The target is ribosomal RNA large subunit methyltransferase H from Oligoflexales.

Target sequence: MKIQIVKVGKPADKTYLQLAKKYETRLKSFCKLDSRILKAQDGVEKSTRDLLAKLDIDPTTLRPDPGHVIYTLDERGRNFSSPDLAKTLRTSIDDGRVKTVSFVIGGPYGVPEELKKASQHVWSLSNAVFPSDMAWVMVWEQVYRASTIIRGTSYHHA

Starting minibinder sequence: MTREEFRASMRELRAKAKKLDAIDDADGDDMDELAAILEEALRLIREQEGPDGPLRPEDFRFP

Modelled complex:
Amino acid sequence: MKIQIVKVGKPADKTYLQLAKKYETRLKSFCKLDSRILKAQDGVEKSTRDLLAKLDIDPTTLRPDPGHVIYTLDERGRNFSSPDLAKTLRTSIDDGRVKTVSFVIGGPYGVPEELKKASQHVWSLSNAVFPSDMAWVMVWEQVYRASTIIRGTSYHHA
Amino acid sequence: MTREEFRASMRELRAKAKKLDAIDDADGDDMDELAAILEEALRLIREQEGPDGPLRPEDFRFP
């Protein structure tokens, strides 16, 4: 099973880019990992079609490949505790049929409704609106934390 | 908290994160400190209420 973290729009803040890389480096020791930064497109319709295509989602049915589990980040989504995220990821690991788990972080305008409809999970870090680059780093940390819980590896909580 | 207090707290957390970013060979204690910084930042964002209204993009910009 591969974990894929997808950000729409190039990170503008060098500090957040480098912090995300620290988590990427450590997470690669636990799993197959892919980090993707997708170009933000002008126009809602073109941006939506491009994003769906890059995630191999049929734009007519809004169904991803059967082995592709998608988490979309949105402030209106569900809050997951770190143990809840770890449990959900463990279920996907144990399912043998799941080949890819993707976490998608939108740009300044969020993710399109079509992607949320195609996602098995819509995940909220906070009900408040905050920068997508910061959300992206927090997703890296939360996925890393969940992976340490799954593997029983120490990740200090002091 | 006021908007200015929020911005000052976020600047401080970013400065701490920048110091950790400079460490090429971060260990487990460094990663735990980074996690604490990110958790505190998220806590401040989630709990932001004040007389100055909702958070704006400029509240996350640092000189």
């Amino acid at each position: 099973m591969k974990i894929q973290i997808v950000k729409v729009g190039k990170p503008a803040d060098k500090t957040y880019l480098q912090l995300a890389k620290k988590y990427e480096t450590r997470l690669k020791s636990f799993c197959k990992l892919d980090s993707r930064i997708l170009k933000a497109q002008d126009g809602v319709e073109k941006s939506t079609r491009d994003l769906l295509a890059k995630l191999d989602i049929d734009p007519t049915t809004l169904r991803p490949d059967p082995g592709h589990v998608i988490y979309t980040l949105d402030e209106r989504g569900r809050n997951f505790s770190s143990p809840d995220l770890a449990k959900t990821l463990r279920t996907s690991i144990d399912d043998g049929r799941v080949k890819t788990v993707s976490f998608v972080i939108g740009g300044p305008y969020g993710v399109p409704e079509e992607l949320k409809k195609a996602s098995q999970h819509v995940w909220s870090l906070s009900n408040a609106v905050f920068p997508s680059d910061m959300a992206w780093v927090m997703v890296w940390e939360q996925v890393y934390r969940a992976s340490t819980i799954i593997r029983g590896t120490s990740y200090h909580h002091a | 908290m006021t908007r200015e207090e929020f911005r000052a707290s976020m600047r401080e957390l970013r400065a701490k994160a920048k110091k950790l970013d400079a460490i090429d060979d971060a260990d487990g204690d460094d990663m735990d400190e980074l996690a604490a910084i990110l958790e505190e930042a998220l806590r401040l964002i989630r709990e932001q209420e004040g007389p100055d209204g909702p958070l704006r993009p400029e509240d996350f910009r640092f000189p």

All structures and outcomes described here are computational predictions, and none has been confirmed by experiment.

The first mutant has arginine in place of Glu12 and phenylalanine in place of Arg14, both in the binder's first helix, and it is predicted to bind better than the starting design. Position 14 exchanges a salt bridge with target Asp13 and a hydrogen bond to target Thr15 for nonpolar contact with target Met134, which binder Met10 no longer touches. Further along, binder Asp30 gains salt bridges to target Lys22 and Arg26. Position 12 makes no lasting contact in either form, so phenylalanine is the likelier cause, although its effect is not isolated. Both replacements enter the template, the best design so far, from which each new mutant is made.

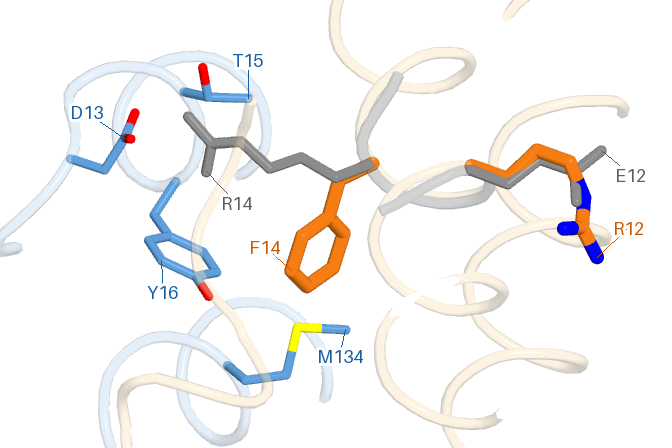
Phenylalanine in place of Arg14 and arginine in place of Glu12, with old side chains gray, new ones orange, and target Asp13, Thr15, Tyr16 and Met134 blue. Each close-up shows one of several predicted models, with close polar atoms joined by dashes; the text goes by what most predictions agree on, which may be fewer bonds.

With glycine in place of Asp32 and valine in place of Ile45, both in the second helix, the mutant scores far below the template. It cannot be placed reliably on the target. In the template, Ile45 rests against target Phe130 and Met138, while Asp32 only grazes target Tyr155 and His157. The shorter valine may leave a hydrophobic patch poorly covered, and glycine may destabilize the helix.

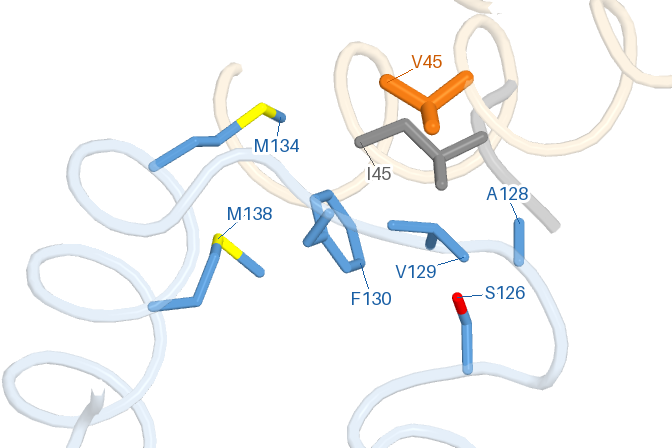
Valine in place of Ile45, with target residues including Phe130, Met134 and Met138.

Aspartate in place of Gly28, at the start of the second helix, gives a much higher predicted affinity. Glycine hardly reaches target Arg26, whereas aspartate forms a salt bridge with it. An acidic residue also generally suits the first turn of a helix, so the replacement may help in both ways. Elsewhere, binder Phe14 moves from target Met134 to Thr15 and Tyr16, and binder Asp30 loses its salt bridge with target Lys22. This mutant becomes the template.

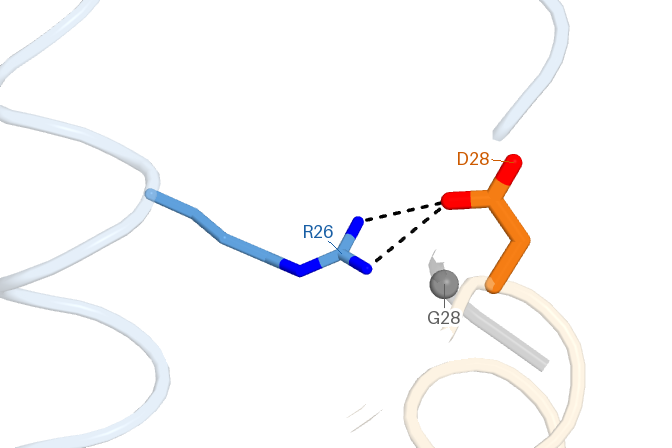
Aspartate in place of Gly28, with target Arg26.

A mutant with glutamate in place of Ala35 underperforms the template in silico. The alanine, in the second helix, lies against target Tyr155. Glutamate instead forms a salt bridge with target Arg145, but it also brings its negative charge close to target Glu141. That repulsion, or the added bulk, plausibly costs more than the new ion pair returns.

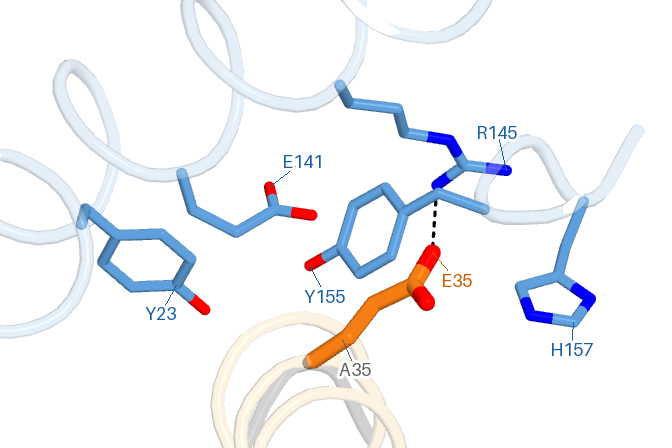
Glutamate in place of Ala35, with target residues including Glu141, Arg145 and Tyr155.

When the second helix carries lysine in place of Leu38 and serine in place of Ala41, the mutant is predicted to bind far worse. No dependable arrangement of the complex emerges. The template's Leu38 nestles against target Tyr23, Val137 and Glu141, while its Ala41 only brushes target Met138. Burying a charge where leucine sits is the more probable problem, even with a glutamate nearby, but serine may share the responsibility.

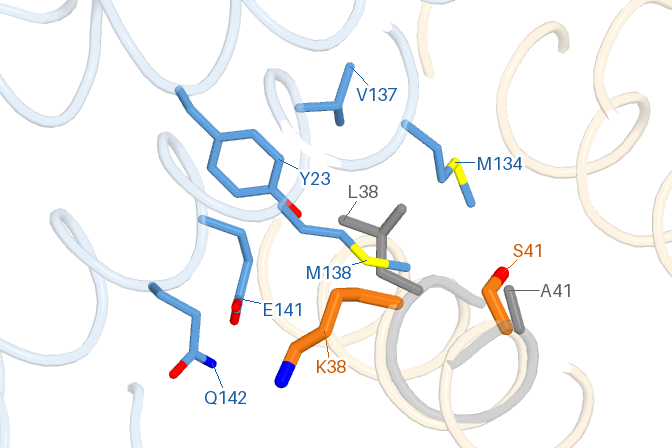
Lysine in place of Leu38 and serine in place of Ala41, with target residues including Tyr23, Val137, Met138 and Glu141.

Methionine in place of Arg46, together with valine in place of Glu49, leaves predicted affinity much lower, and the binder's position becomes uncertain. In the template, Arg46, late in the second helix, donates a hydrogen bond to the backbone of target Leu125 and leans on target Ser126. Glu49, in the following loop, has no stable partner on the target. Methionine cannot donate that bond, which may matter, but the valine could also disturb the loop.

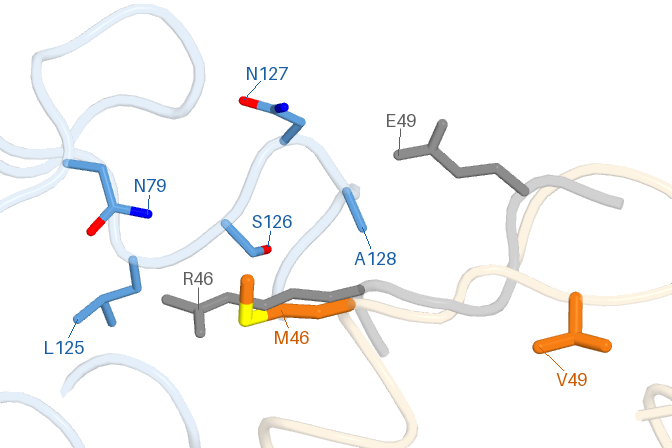
Methionine in place of Arg46 and valine in place of Glu49, with target residues including Leu125, Ser126 and Asn127.

The next mutant combines valine in place of Ala35 with valine in place of Ile45 and scores far below the template. The prediction settles on no clear binding mode. The original residues meet target Tyr155 and Phe130, respectively, and valine may be too bulky for the former site and too short for the latter. It also favors helices less than alanine does. This is another large loss involving Val45, which casts suspicion on it without isolating its effect.

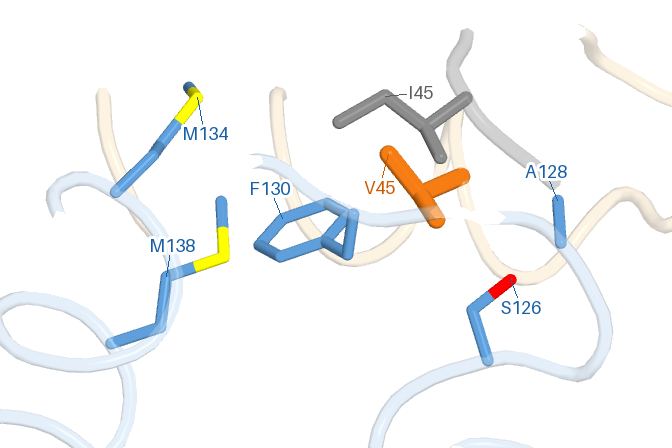
Valine in place of Ile45, with target Ser126, Ala128, Phe130, Met134 and Met138.

With alanine in place of Asp21 and glutamate in place of Asp24, the mutant outperforms the template in silico. At the end of the first helix, position 21 gives up its hydrogen bond to target Thr15 and gains contact with target Leu19, while still touching target Gln18 and bonding through its backbone to target Lys22. Binder Lys18 now rests on target Thr15. In the adjoining loop, position 24 loses a faint contact with target Lys22. A small nonpolar residue beside the target's leucine is a reasonable explanation, though the replacements are not tested separately. Both are carried forward.

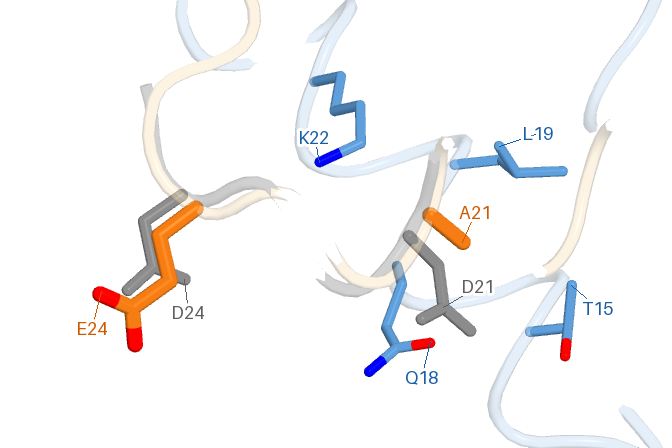
Alanine in place of Asp21 and glutamate in place of Asp24, with target Thr15, Gln18, Leu19 and Lys22.

Serine in place of Asp27 and tyrosine in place of Glu49 yield a mutant that is predicted to bind worse. Neither loop position changes its own contacts: the former still skims target Arg26, and the latter has no steady partner. The binder's tail rearranges, however. Its Pro51 reaches target Asn127 and its Leu55 reaches target Val129 and Phe130, while its Phe60 leaves Phe130. Binder Leu38 and Leu42 also lose their respective contacts with target Tyr23 and Leu125, so the harm may be indirect.

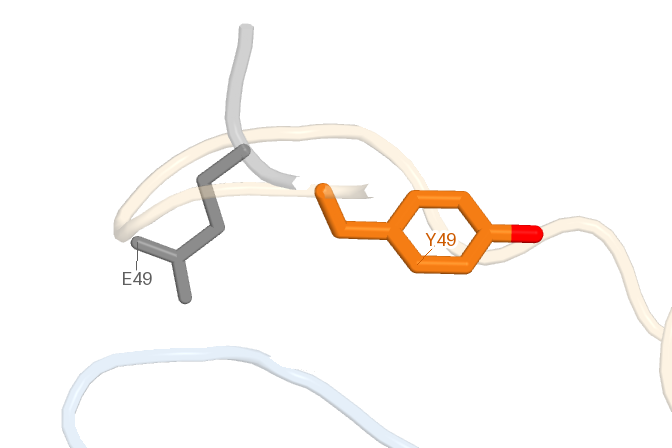
Tyrosine in place of Glu49, with the old binder superimposed on the new pose and no target residue near enough to draw.

Proline in place of Ala26, in the loop between the helices, scores about level with the template. Like alanine, it touches target Lys22 and forms a backbone hydrogen bond to target Arg26. The loop appears to accommodate the rigid ring, although the backbone bond from binder Leu20 to target Lys22 disappears. The template keeps alanine.

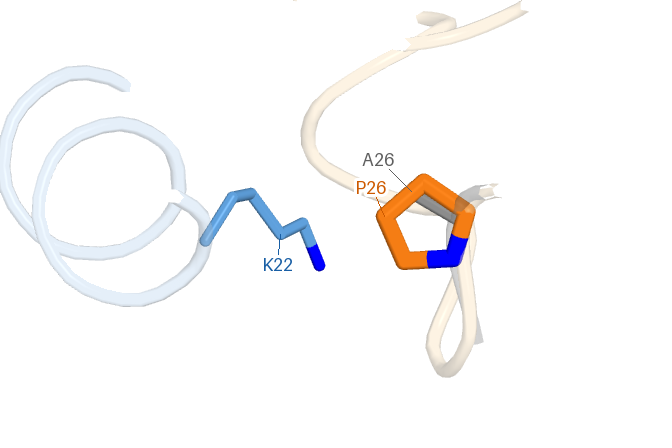
Proline in place of Ala26, with target Lys22.

With glutamine in place of Glu49, predicted affinity is essentially unchanged. Neither side chain holds a contact with the target. Because glutamine preserves the size and polarity of glutamate while removing its charge, the charge seems dispensable here. The replacement is not retained.

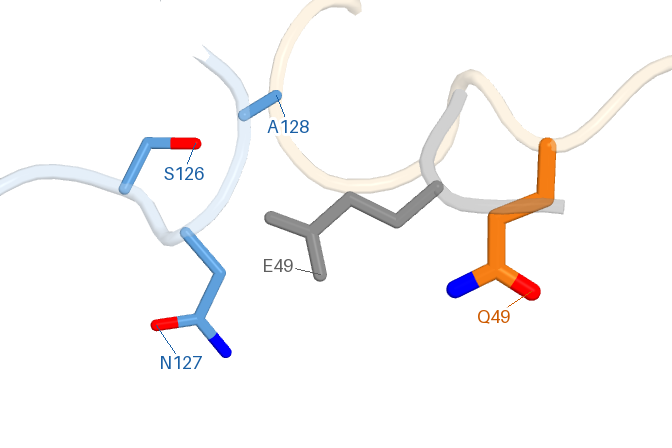
Glutamine in place of Glu49, with target Ser126, Asn127 and Ala128.

Tyrosine in place of Glu49, now on its own, underperforms the template in silico. The tyrosine again finds no lasting partner. Binder Leu55 moves onto target Val129, Phe130 and Pro131, while binder Phe60 loses target Phe130 and binder Leu42 loses target Leu125. Tyrosine is therefore sufficient for a loss without Ser27. Since glutamine is tolerated, the aromatic bulk probably redirects the tail into less favorable packing.

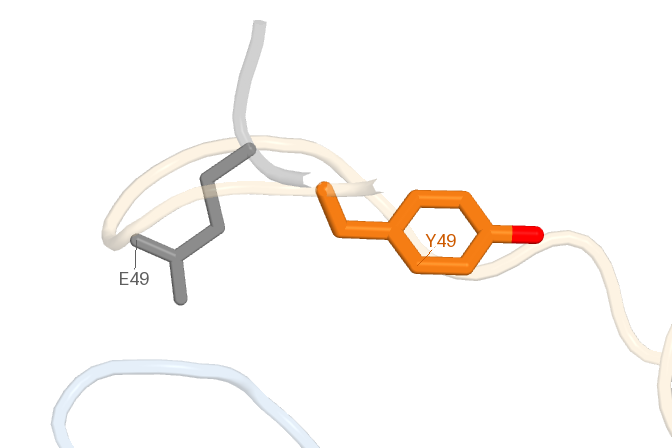
Tyrosine in place of Glu49, with the old binder overlaid on the new pose and no target residue within drawing distance.

A mutant bearing arginine in place of Asp32 is predicted to bind about as well as the template. The aspartate makes only glancing contact with target Tyr155 and His156, whereas arginine lies against Tyr155 and forms a hydrogen bond with target Ser154. The added contacts bring no evident benefit, perhaps because ordering a long, flexible side chain offsets them. Asp32 stays.

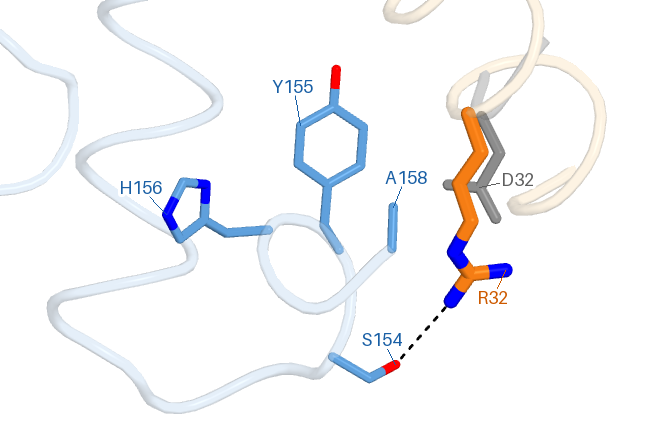
Arginine in place of Asp32, with target Ser154, Tyr155, His156 and Ala158.

Pairing proline in place of Ala26 with lysine in place of Arg46 makes little difference to predicted affinity. Proline behaves as it does alone. Lysine maintains the contact with target Ser126 but lacks the hydrogen bond to the backbone of target Leu125. That bond thus appears dispensable, and its loss alone is unlikely to explain the earlier result with Met46 and Val49. Neither replacement is adopted.

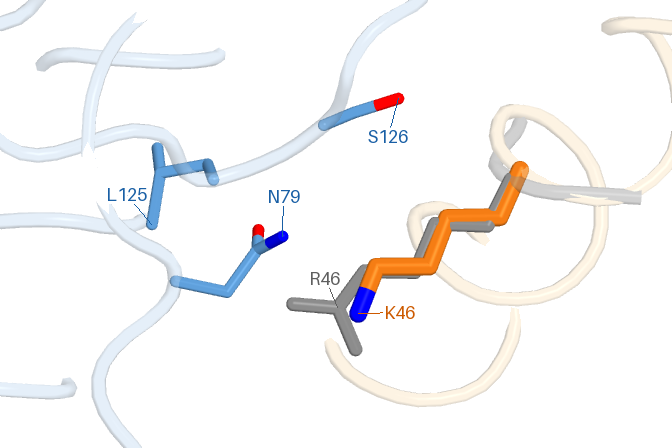
Lysine in place of Arg46, with target Asn79, Leu125 and Ser126.

The mutant with proline in place of Ala26 and tyrosine in place of Glu49 scores below the template. Proline preserves alanine's contacts, and tyrosine only just reaches target Ala128. Once more, binder Leu55 settles on target Val129, Phe130 and Pro131 as binder Phe60 leaves Phe130. The single mutants point to tyrosine as the cause, and proline does not compensate for it.

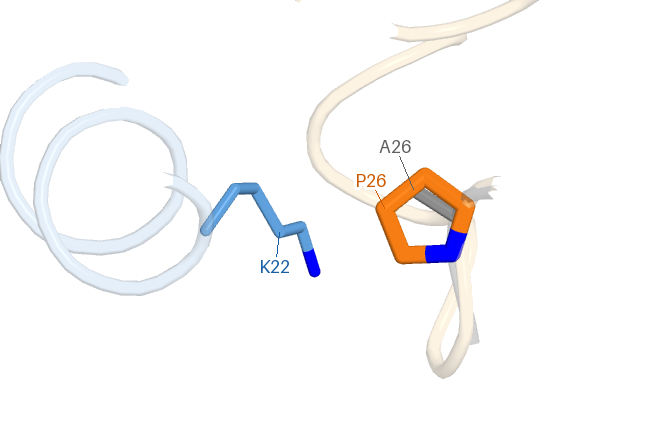
Proline in place of Ala26, shown beside target Lys22.

Proline in place of Ala26, combined with arginine in place of Leu42, gives a lower predicted affinity. Leu42, in the second helix, occupies a hydrophobic patch formed by target Leu125, Phe130 and Met138. Arginine touches the same residues and adds a hydrogen bond to the Leu125 backbone, but binder Arg46 loses its own bond there and its contact with target Ser126. As proline alone is neutral and keeps its usual contacts, the loss probably comes from putting a charge in this patch and displacing the neighboring arginine.

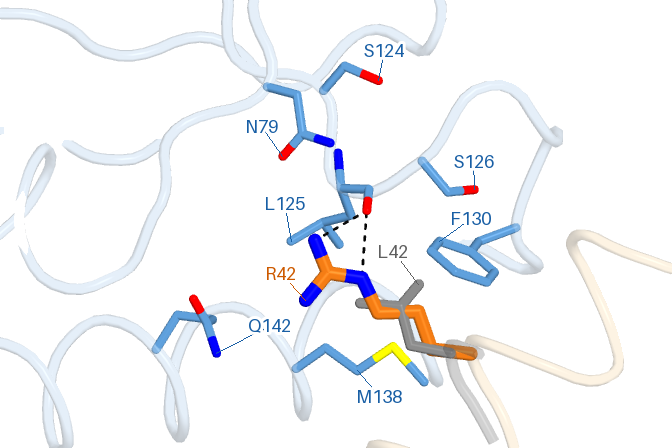
Arginine in place of Leu42, with target residues including Leu125, Ser126, Phe130 and Met138.

With lysine in place of Ala17 and serine in place of Ala35, the mutant is predicted to bind far worse. In the first helix, Ala17 scarcely meets target Leu19, whereas lysine lies along target Leu19 and Tyr16 and forms a hydrogen bond with the tyrosine. Serine trades the contact with target Tyr155 for hydrogen bonds to target Tyr23 and Glu141. Meanwhile, binder Phe14 leaves target Thr15 and Tyr16, binder Lys18 leaves Thr15, and binder Glu39 approaches the like charge of target Glu141. These shifts may outweigh the new bonds, though neither replacement can be singled out.

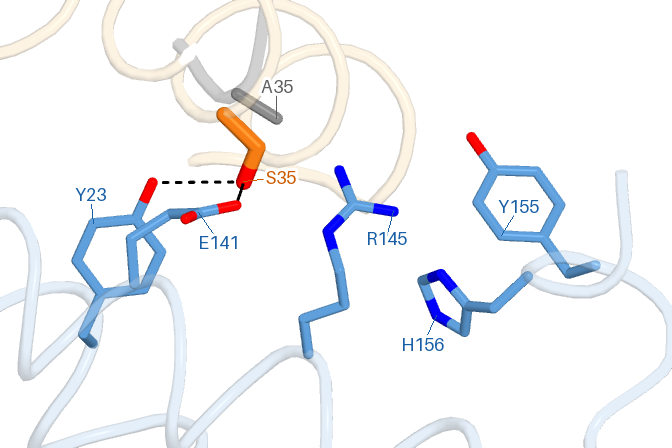
Serine in place of Ala35, with target residues including Tyr23, Glu141 and Tyr155.

A mutant with isoleucine in place of Ala21 and tryptophan in place of Leu55 underperforms the template in silico by a wide margin. Isoleucine retains alanine's contacts and adds target Thr15. In the tail, where leucine only grazes target Ala128 and Val129, tryptophan covers target Val129, Phe130 and Pro131 and bonds to the Val129 backbone. Binder Leu20 loses its backbone bond to target Lys22, but the contacts mostly increase and do not explain so large a loss.

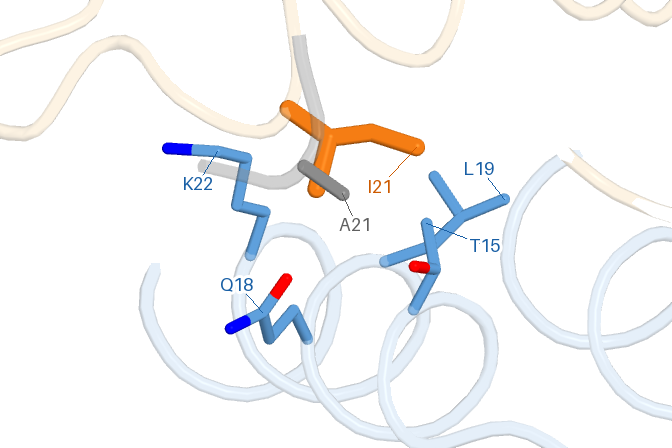
Isoleucine in place of Ala21, with target Thr15, Gln18, Leu19 and Lys22.

The best design overall is the template carrying Arg12, Phe14, Ala21, Glu24 and Asp28. It is predicted to bind far better than the starting design, and its interface is modelled with confidence.

Final sequence: MTREEFRASMRRLFAKAKKLAAIEDADDDDMDELAAILEEALRLIREQEGPDGPLRPEDFRFP

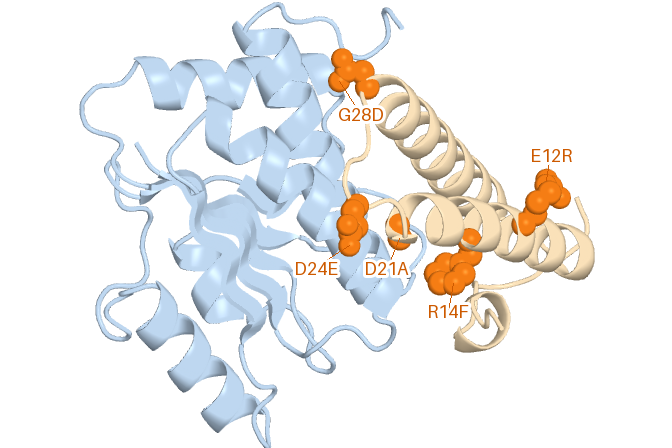
The whole final complex, with the target pale blue, the binder pale orange, and side chains that differ from the start as orange spheres.

Against this target, the predictions favor a hydrophobic face on the binder's second helix. Met31, Leu34 and Leu38 gather around target Tyr23, while Leu42 and Ile45, joined by Phe60 from the tail, cover target Phe130 and its neighbors. Charged residues are favored at the margins of this face. Binder Asp28, paired with target Arg26, is the clearest single gain, and binder Glu39 pairs with target Arg145. Either arginine or lysine serves at position 46, beside target Ser126.

In the first helix, the favored combination places phenylalanine at position 14 against target Thr15 and Tyr16, and alanine at position 21 against target Gln18 and Leu19, although each arrives with a second replacement. The binder backbone at positions 20, 21, 23 and 26 holds target Lys22 and Arg26. At position 35, beside target Tyr155, no alternative tried improves on the small alanine.

The predictions disfavor glutamate at position 35, arginine at position 42 and tyrosine at position 49. Less directly, they argue against a charge at position 38, a shorter side chain at position 45, and enlarging positions 21 and 55 together. They reward complementary charge beside intact hydrophobic packing more consistently than they reward additional contacts.